Mutating a minibinder against the CapF C-terminal domain

The target is the capsular polysaccharide assembling protein CapF C-terminal domain-containing protein from Candidatus Magasanikbacteria, or possibly one domain of it.

Target sequence: MDQEPIVHIPKEEEPTNAHANHFLQIFLFVDDASKTGRVLSTAKIGEVYMSRLTIEPGIVTGNLYSKETNIMFFVERGSVIAEFEHIETKVRKHIEMKPGKNAVHVFPYVARAIKNVGHNEAVLIFFSNRRLRSGDDFEYLLV

Starting binder sequence: NEDEDLSEDEREEIRKLKNIVNLLVEYAEEVGVPPSEVERVLREVFGASGSATPSTLRSAAFRLAQLIFKKLKQ

In silico complex, binder last:
Amino acid sequence: MDQEPIVHIPKEEEPTNAHANHFLQIFLFVDDASKTGRVLSTAKIGEVYMSRLTIEPGIVTGNLYSKETNIMFFVERGSVIAEFEHIETKVRKHIEMKPGKNAVHVFPYVARAIKNVGHNEAVLIFFSNRRLRSGDDFEYLLV
Amino acid sequence: NEDEDLSEDEREEIRKLKNIVNLLVEYAEEVGVPPSEVERVLREVFGASGSATPSTLRSAAFRLAQLIFKKLKQ
């Protein structure tokens, strides 16, 4: 009992609550505006990446598949046609996506392309288990 | 008795986000997330106030995505 190592106790008594590291976590969104007519804004929040994608009218984006990334997304504003094809089985589907109507899970090896078919900017919300456009995105032309 | 401060746009946003959250709940259970975990997440997001606001609904969608991705890793 008399071996208590008071000498090794770090000095952490700044004027903080007892749990200073449980105060605030700030997440910064990083924009990718490298493609004409769309902006992808992404933050890592815990183990999930959240992205906001804006697409100008008439713009097609995507034409990509992933080998390890899972993606879920839905439309928050506007209207899009989303095209999907599994690159191996060639099973293909398109859907109209609108706010509150549907959401999708895009599995690895499923290519996706998204077209804003509305007259105003479309806004989509993405969740993914890896950062989009960071090395697990492979071109596959659908549209 | 202060019930009505929601704009029409805000009410519409809430309805649309509720639909998305409901779809994600169904999917989470379909991929095998235990119903008790889905219930816990929804209770944590909505439980103190019980209020479905755009903010709490987006939080629910995020938390459900987290559960789904964790399950898919298994």

Every structure and outcome here is a computational prediction, and none comes from an assay.

1. We begin with Y27S, and predicted affinity falls steeply. Y27, on the binder's first helix, rests against target M72 and H105 and hydrogen bonds to the histidine. With serine, the complex can no longer be modelled reliably. Serine keeps a hydroxyl, but probably lacks the reach and the ring surface this site needs. The starting design remains our template, the best design so far.

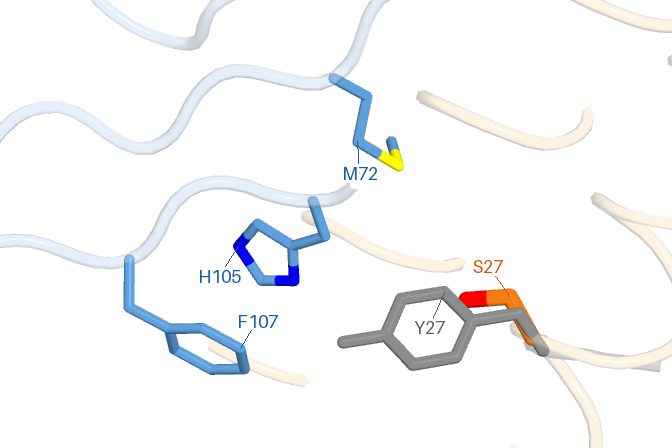
Y27S overlaid on the earlier pose near target M72, H105 and F107, with the old side chain gray, the new one orange and target residues blue. Only one of the repeated predictions is pictured each time, with dashes for its possible hydrogen bonds; some don't hold up in repeat predictions, and the text doesn't count them.

2. A65I is strongly disfavored by the calculation. The small A65, on the third helix, lies against target F127, while the isoleucine variant finds no convincing binding mode. A likely reading is that there is too little room here for so large a side chain.

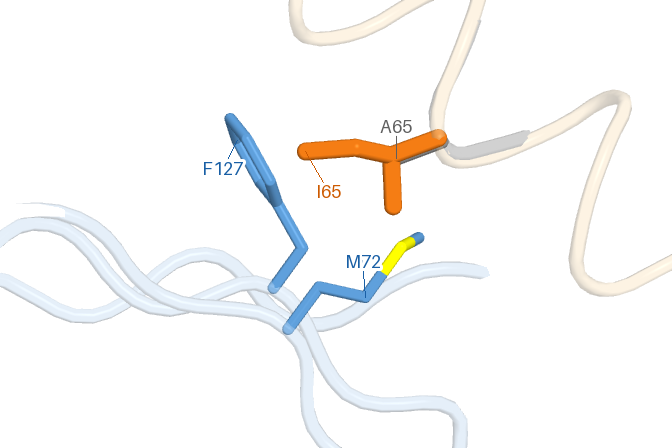
A65I overlaid on the earlier pose, beside target M72 and F127.

3. With F69T, predicted affinity falls sharply. F69, also on the third helix, nestles among target V48, N70, M72, F127, S128 and N129. Threonine leaves the binder's placement uncertain, presumably because a short, polar side chain cannot cover this broad patch.

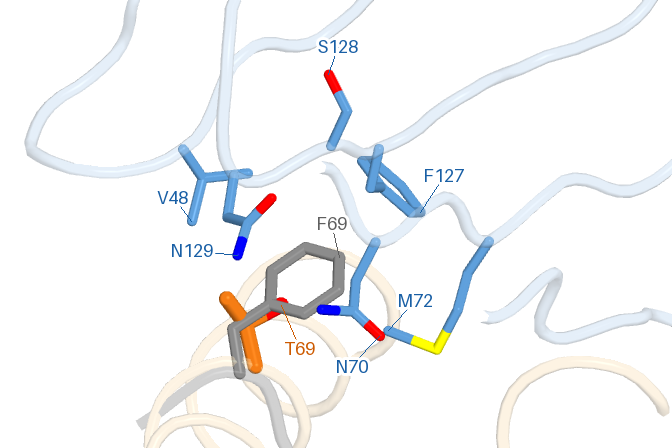
F69T overlaid on the earlier pose, among target V48, N70, M72 and F127.

4. Next comes L17E, which the calculation heavily disfavors. L17, on the first helix, only grazes target F74 and E76, yet the variant has no dependable pose. A new negative charge near E76 may be repelled, so even a marginal position can do harm.

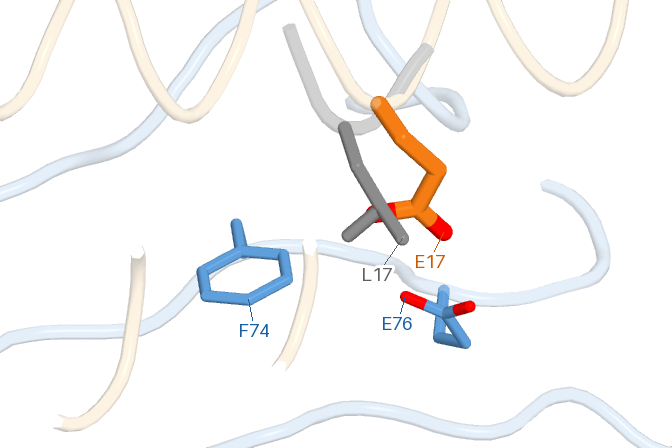
L17E with target F74 and E76.

5. K16R brings a large fall in predicted affinity. K16, on the first helix, leans on the target loop at P99 and G100. Arginine keeps the positive charge, but the model cannot place the variant with confidence. Perhaps its bulkier tip fits poorly against this loop.

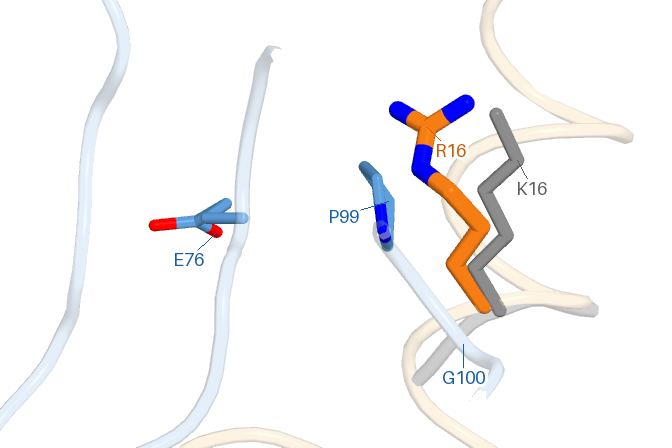
K16R overlaid on the earlier pose, near target E76, P99 and G100.

6. F69L is disfavored by the calculation, by a wide margin. No reliable pose replaces the one in which F69 meets the target patch around M72 and F127. Leucine is nonpolar too, so hydrophobicity alone seems insufficient without the ring's size and flat shape.

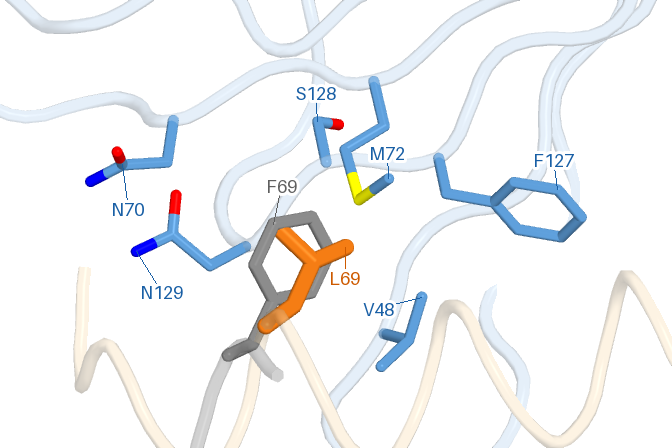
F69L among target V48, N70, M72 and F127.

7. We try F69Y, and predicted affinity falls a long way. Tyrosine retains the ring that sits between target V48, M72 and F127, yet no trustworthy complex emerges. The site may be too snug for the added hydroxyl, or offer it no partner.

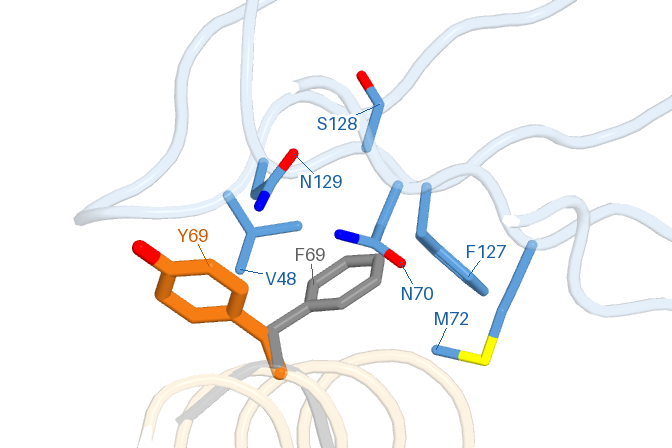
F69Y overlaid on the earlier pose, among target V48, M72, F127 and N129.

8. With K16N, predicted affinity rises. Asparagine touches the same target residues as lysine, P99 and G100, so the contacts do not explain the gain. A compact, neutral amide may simply suit this loop better than a long, charged side chain. K16N joins the template.

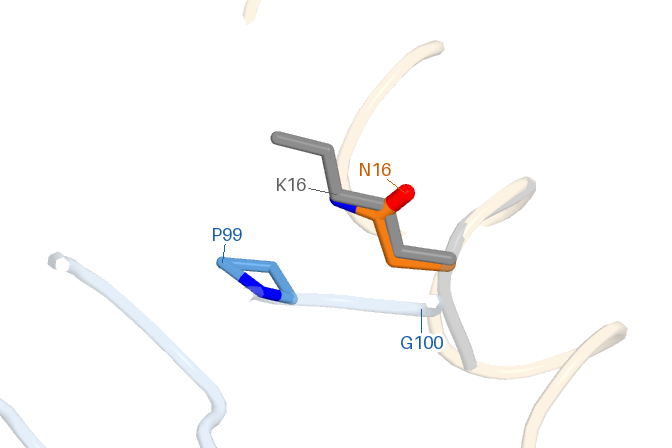
K16N beside target P99 and G100, with the old binder overlaid on the new pose.

9. The pair I20Q+E39W is strongly disfavored by the calculation. In the template, I20 on the first helix meets target F74 and G100, and E39 on the second helix touches target P10. The variant has no well-defined pose. Either a polar group beside F74 or a bulky tryptophan near P10 could be responsible, and we cannot separate them.

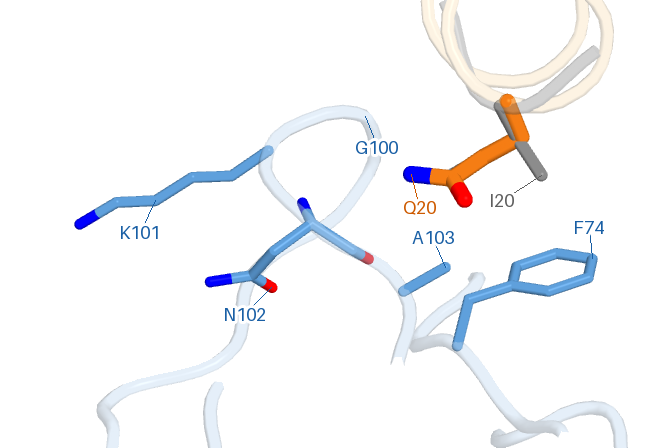
I20Q, from I20Q+E39W, overlaid on the earlier pose near target F74, G100 and N102.

10. For I20L, predicted affinity falls markedly. Leucine has isoleucine's size and nonpolar character, but the fit against target F74 and G100 gives way to an uncertain placement. This suggests that the branching of the side chain matters here.

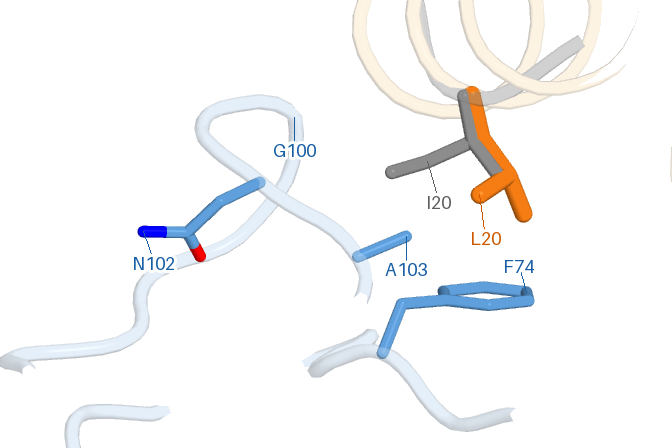
I20L overlaid on the earlier pose, near target F74, G100 and A103.

11. F62Y leaves predicted affinity about the same. F62, on the third helix, covers target I45, V48 and F127. Tyrosine keeps these contacts and adds a hydrogen bond to the backbone of I45. That bond may only repay the cost of taking the hydroxyl out of water. The template keeps F62.

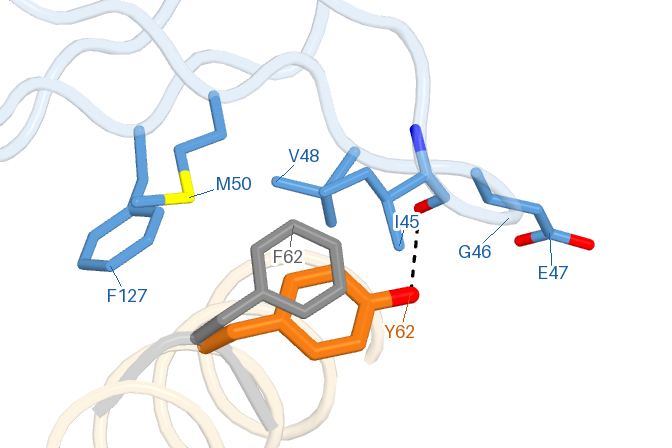
F62Y with target I45, V48, M50 and F127.

12. The calculation is essentially indifferent to A65T. Threonine keeps alanine's contact with target F127 and also reaches M72. Around it, binder L24 gains target M72, R58 adds packing against E76, and F69 picks up I71, but binder I68 loses M72 and F69 loses V48 and M72. These shifts appear to cancel, so the position seems to accept threonine though not the larger isoleucine. A65 stays.

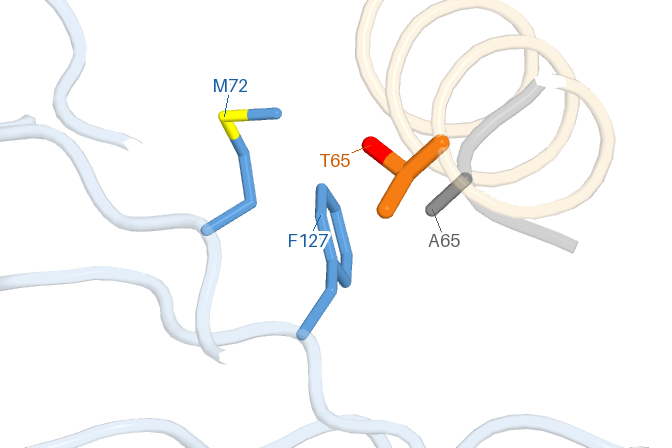
A65T with target M72 and F127.

13. F69M is heavily disfavored by the calculation. Methionine keeps most of the ring's partners, trading target N129 for I71, while binder R15 loses target P5 and binder K18 loses P5 and V7. A flexible chain can evidently reach the patch, but probably fills it less well than phenylalanine does.

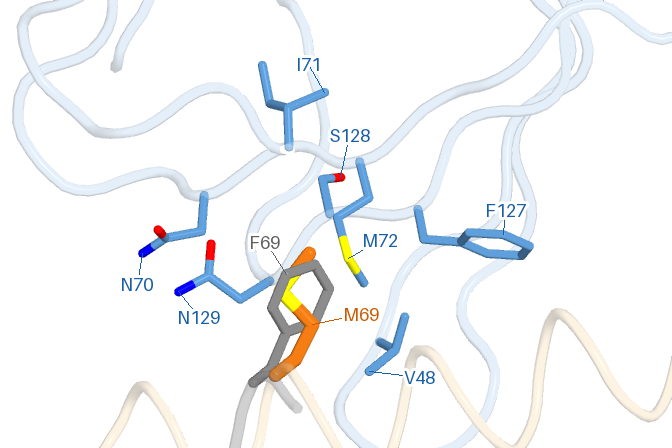
F69M among target V48, I71, M72, F127 and N129.

14. N16D makes predicted affinity fall steeply. Aspartate still lies against target P99 and G100, so the contacts offer no explanation. The two side chains are nearly the same shape, which points to the negative charge, or the lost hydrogen bond donor, as the cost beside this loop.

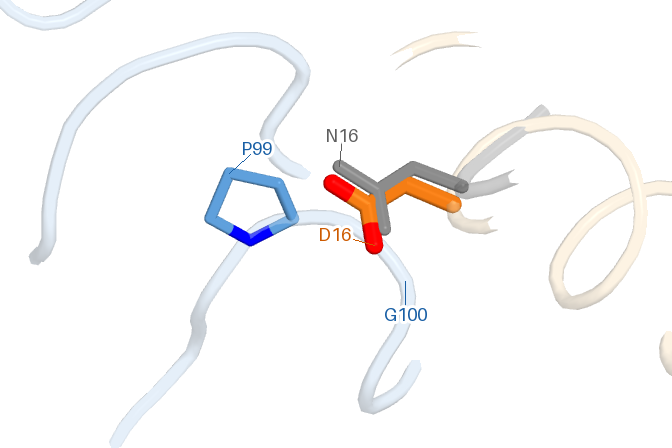
N16D with target P99 and G100.

15. E13R+L24F is favored by the calculation. Both mutations lie on the first helix. E13 holds a negative charge close to target E76, and R13 turns that likely repulsion into a salt bridge. L24 only brushes target M72, whereas F24 settles against both M72 and F127. Binder L17 also comes to rest on target F74. Better charge pairing and fuller packing are both plausible causes, and neither is tested alone. Both mutations enter the template.

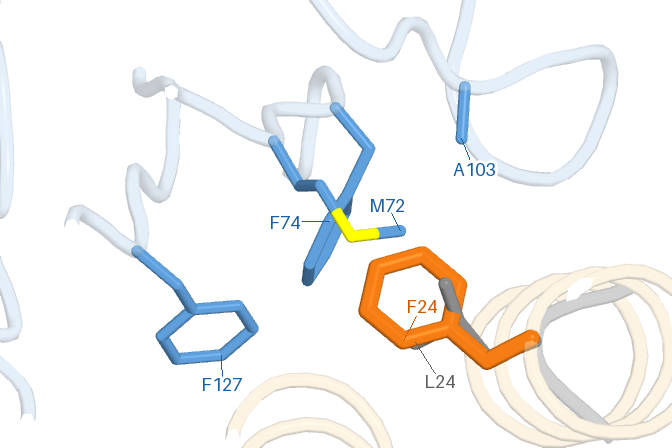
L24F, from E13R+L24F, with target M72, F74, A103 and F127.

16. With N1S, predicted affinity is essentially unchanged. This residue sits in the loop at the start of the binder, and neither asparagine nor serine makes lasting contact with the target. The mutation is not kept.

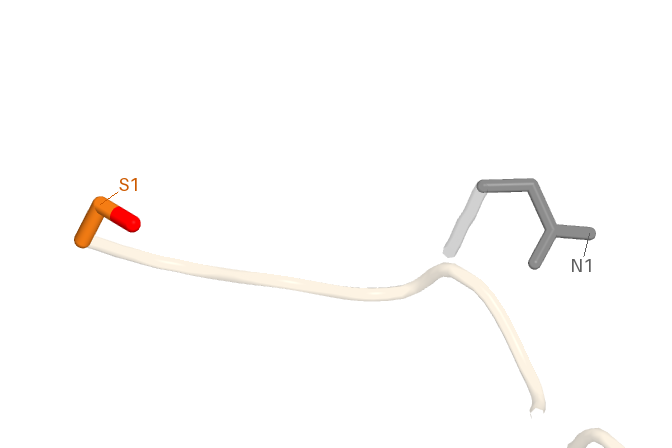
N1S, with the old binder overlaid on the new pose and no target residue close enough to draw.

17. We return to F62Y on the current template, and predicted affinity holds level. Tyrosine again lies on target I45, V48 and F127 and bonds to the I45 backbone. An extra hydrogen bond in a model need not mean a better design, and the mutation is set aside.

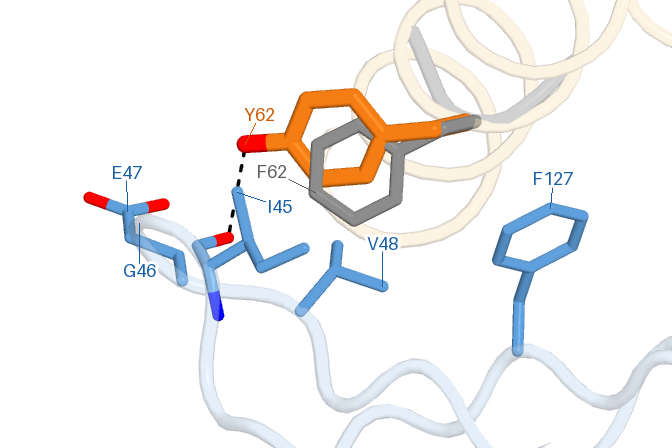
F62Y with target I45, G46, V48 and F127.

18. F62L is favored by the calculation. Leucine keeps target I45 and F127, gives up V48 and reaches M50. Its smaller, branched shape may fit among these nonpolar strand residues more comfortably than either aromatic ring. L62 becomes part of the template.

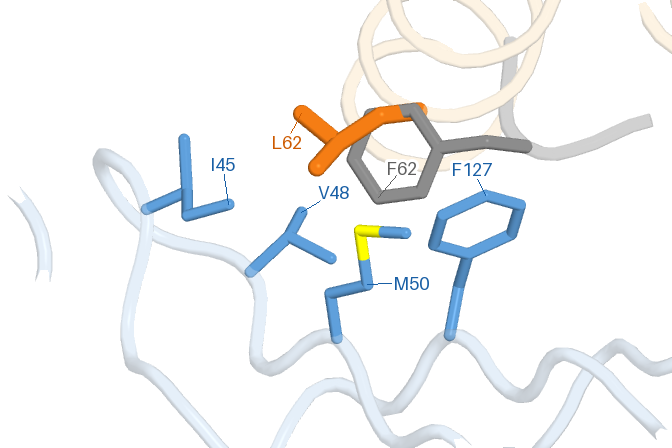
F62L with target I45, V48, M50 and F127.

19. With N16M+L62K, predicted affinity falls sharply. M16 still touches target P99 and G100, while K62 meets target I45, V48 and F127 but loses M50. Lysine brings a charge into a nonpolar patch, and methionine puts a long side chain back beside the loop. Either could be costly, and the template keeps N16 and L62.

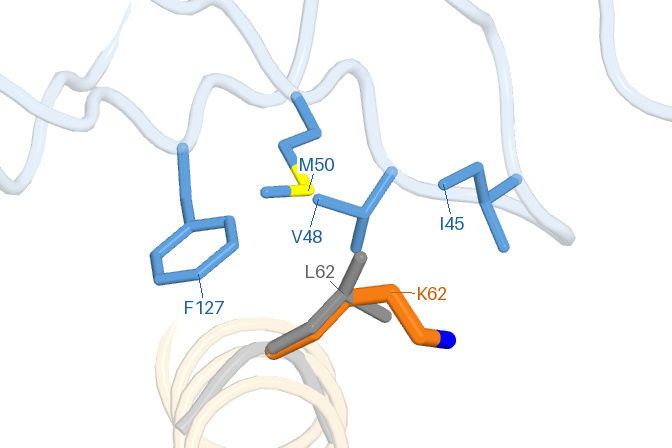
L62K, from N16M+L62K, with target I45, V48, M50 and F127.

The best design overall is variant 18, which carries E13R+K16N+L24F+F62L. Its interface is modelled with confidence, and its predicted affinity is far above that of the starting design.

Final binder sequence: NEDEDLSEDERERIRNLKNIVNLFVEYAEEVGVPPSEVERVLREVFGASGSATPSTLRSAALRLAQLIFKKLKQ

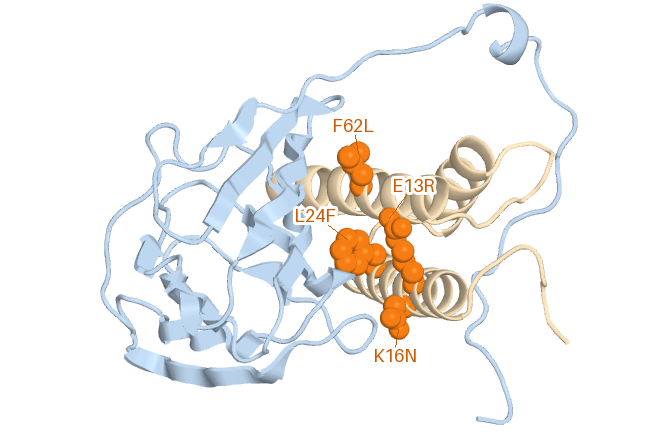
The final complex, with the target pale blue, the binder pale orange and the side chains that differ from the start as orange spheres.

So what does this target want? The predictions favor close nonpolar packing by the binder's first and third helices on the strands bearing target M72, F74 and F127. Binder position 69 calls for phenylalanine, since threonine, leucine, methionine and tyrosine all fare far worse. Position 27 prefers tyrosine, reaching target H105, to serine, and position 20 prefers isoleucine even to leucine. Position 65 favors something small, alanine or threonine. Position 62 does best with leucine against target I45, M50 and F127, with the aromatic rings behind it. F24 adds packing on target M72 and F127, though its predicted benefit is seen only together with R13.

Around that core, the predictions favor positive charge near target E76, supplied by binder R13 and R58, and a compact, neutral asparagine at position 16 beside the target's P99 and G100. Binder N19 hydrogen bonds to the backbone of that loop, and L23, A61, Q66 and I68 round out the modelled interface, though none of these is varied. The changes to avoid are acidic residues at 16 or 17, arginine at 16, a side chain as bulky as isoleucine at 65 and, less certainly, glutamine at 20 or lysine at 62.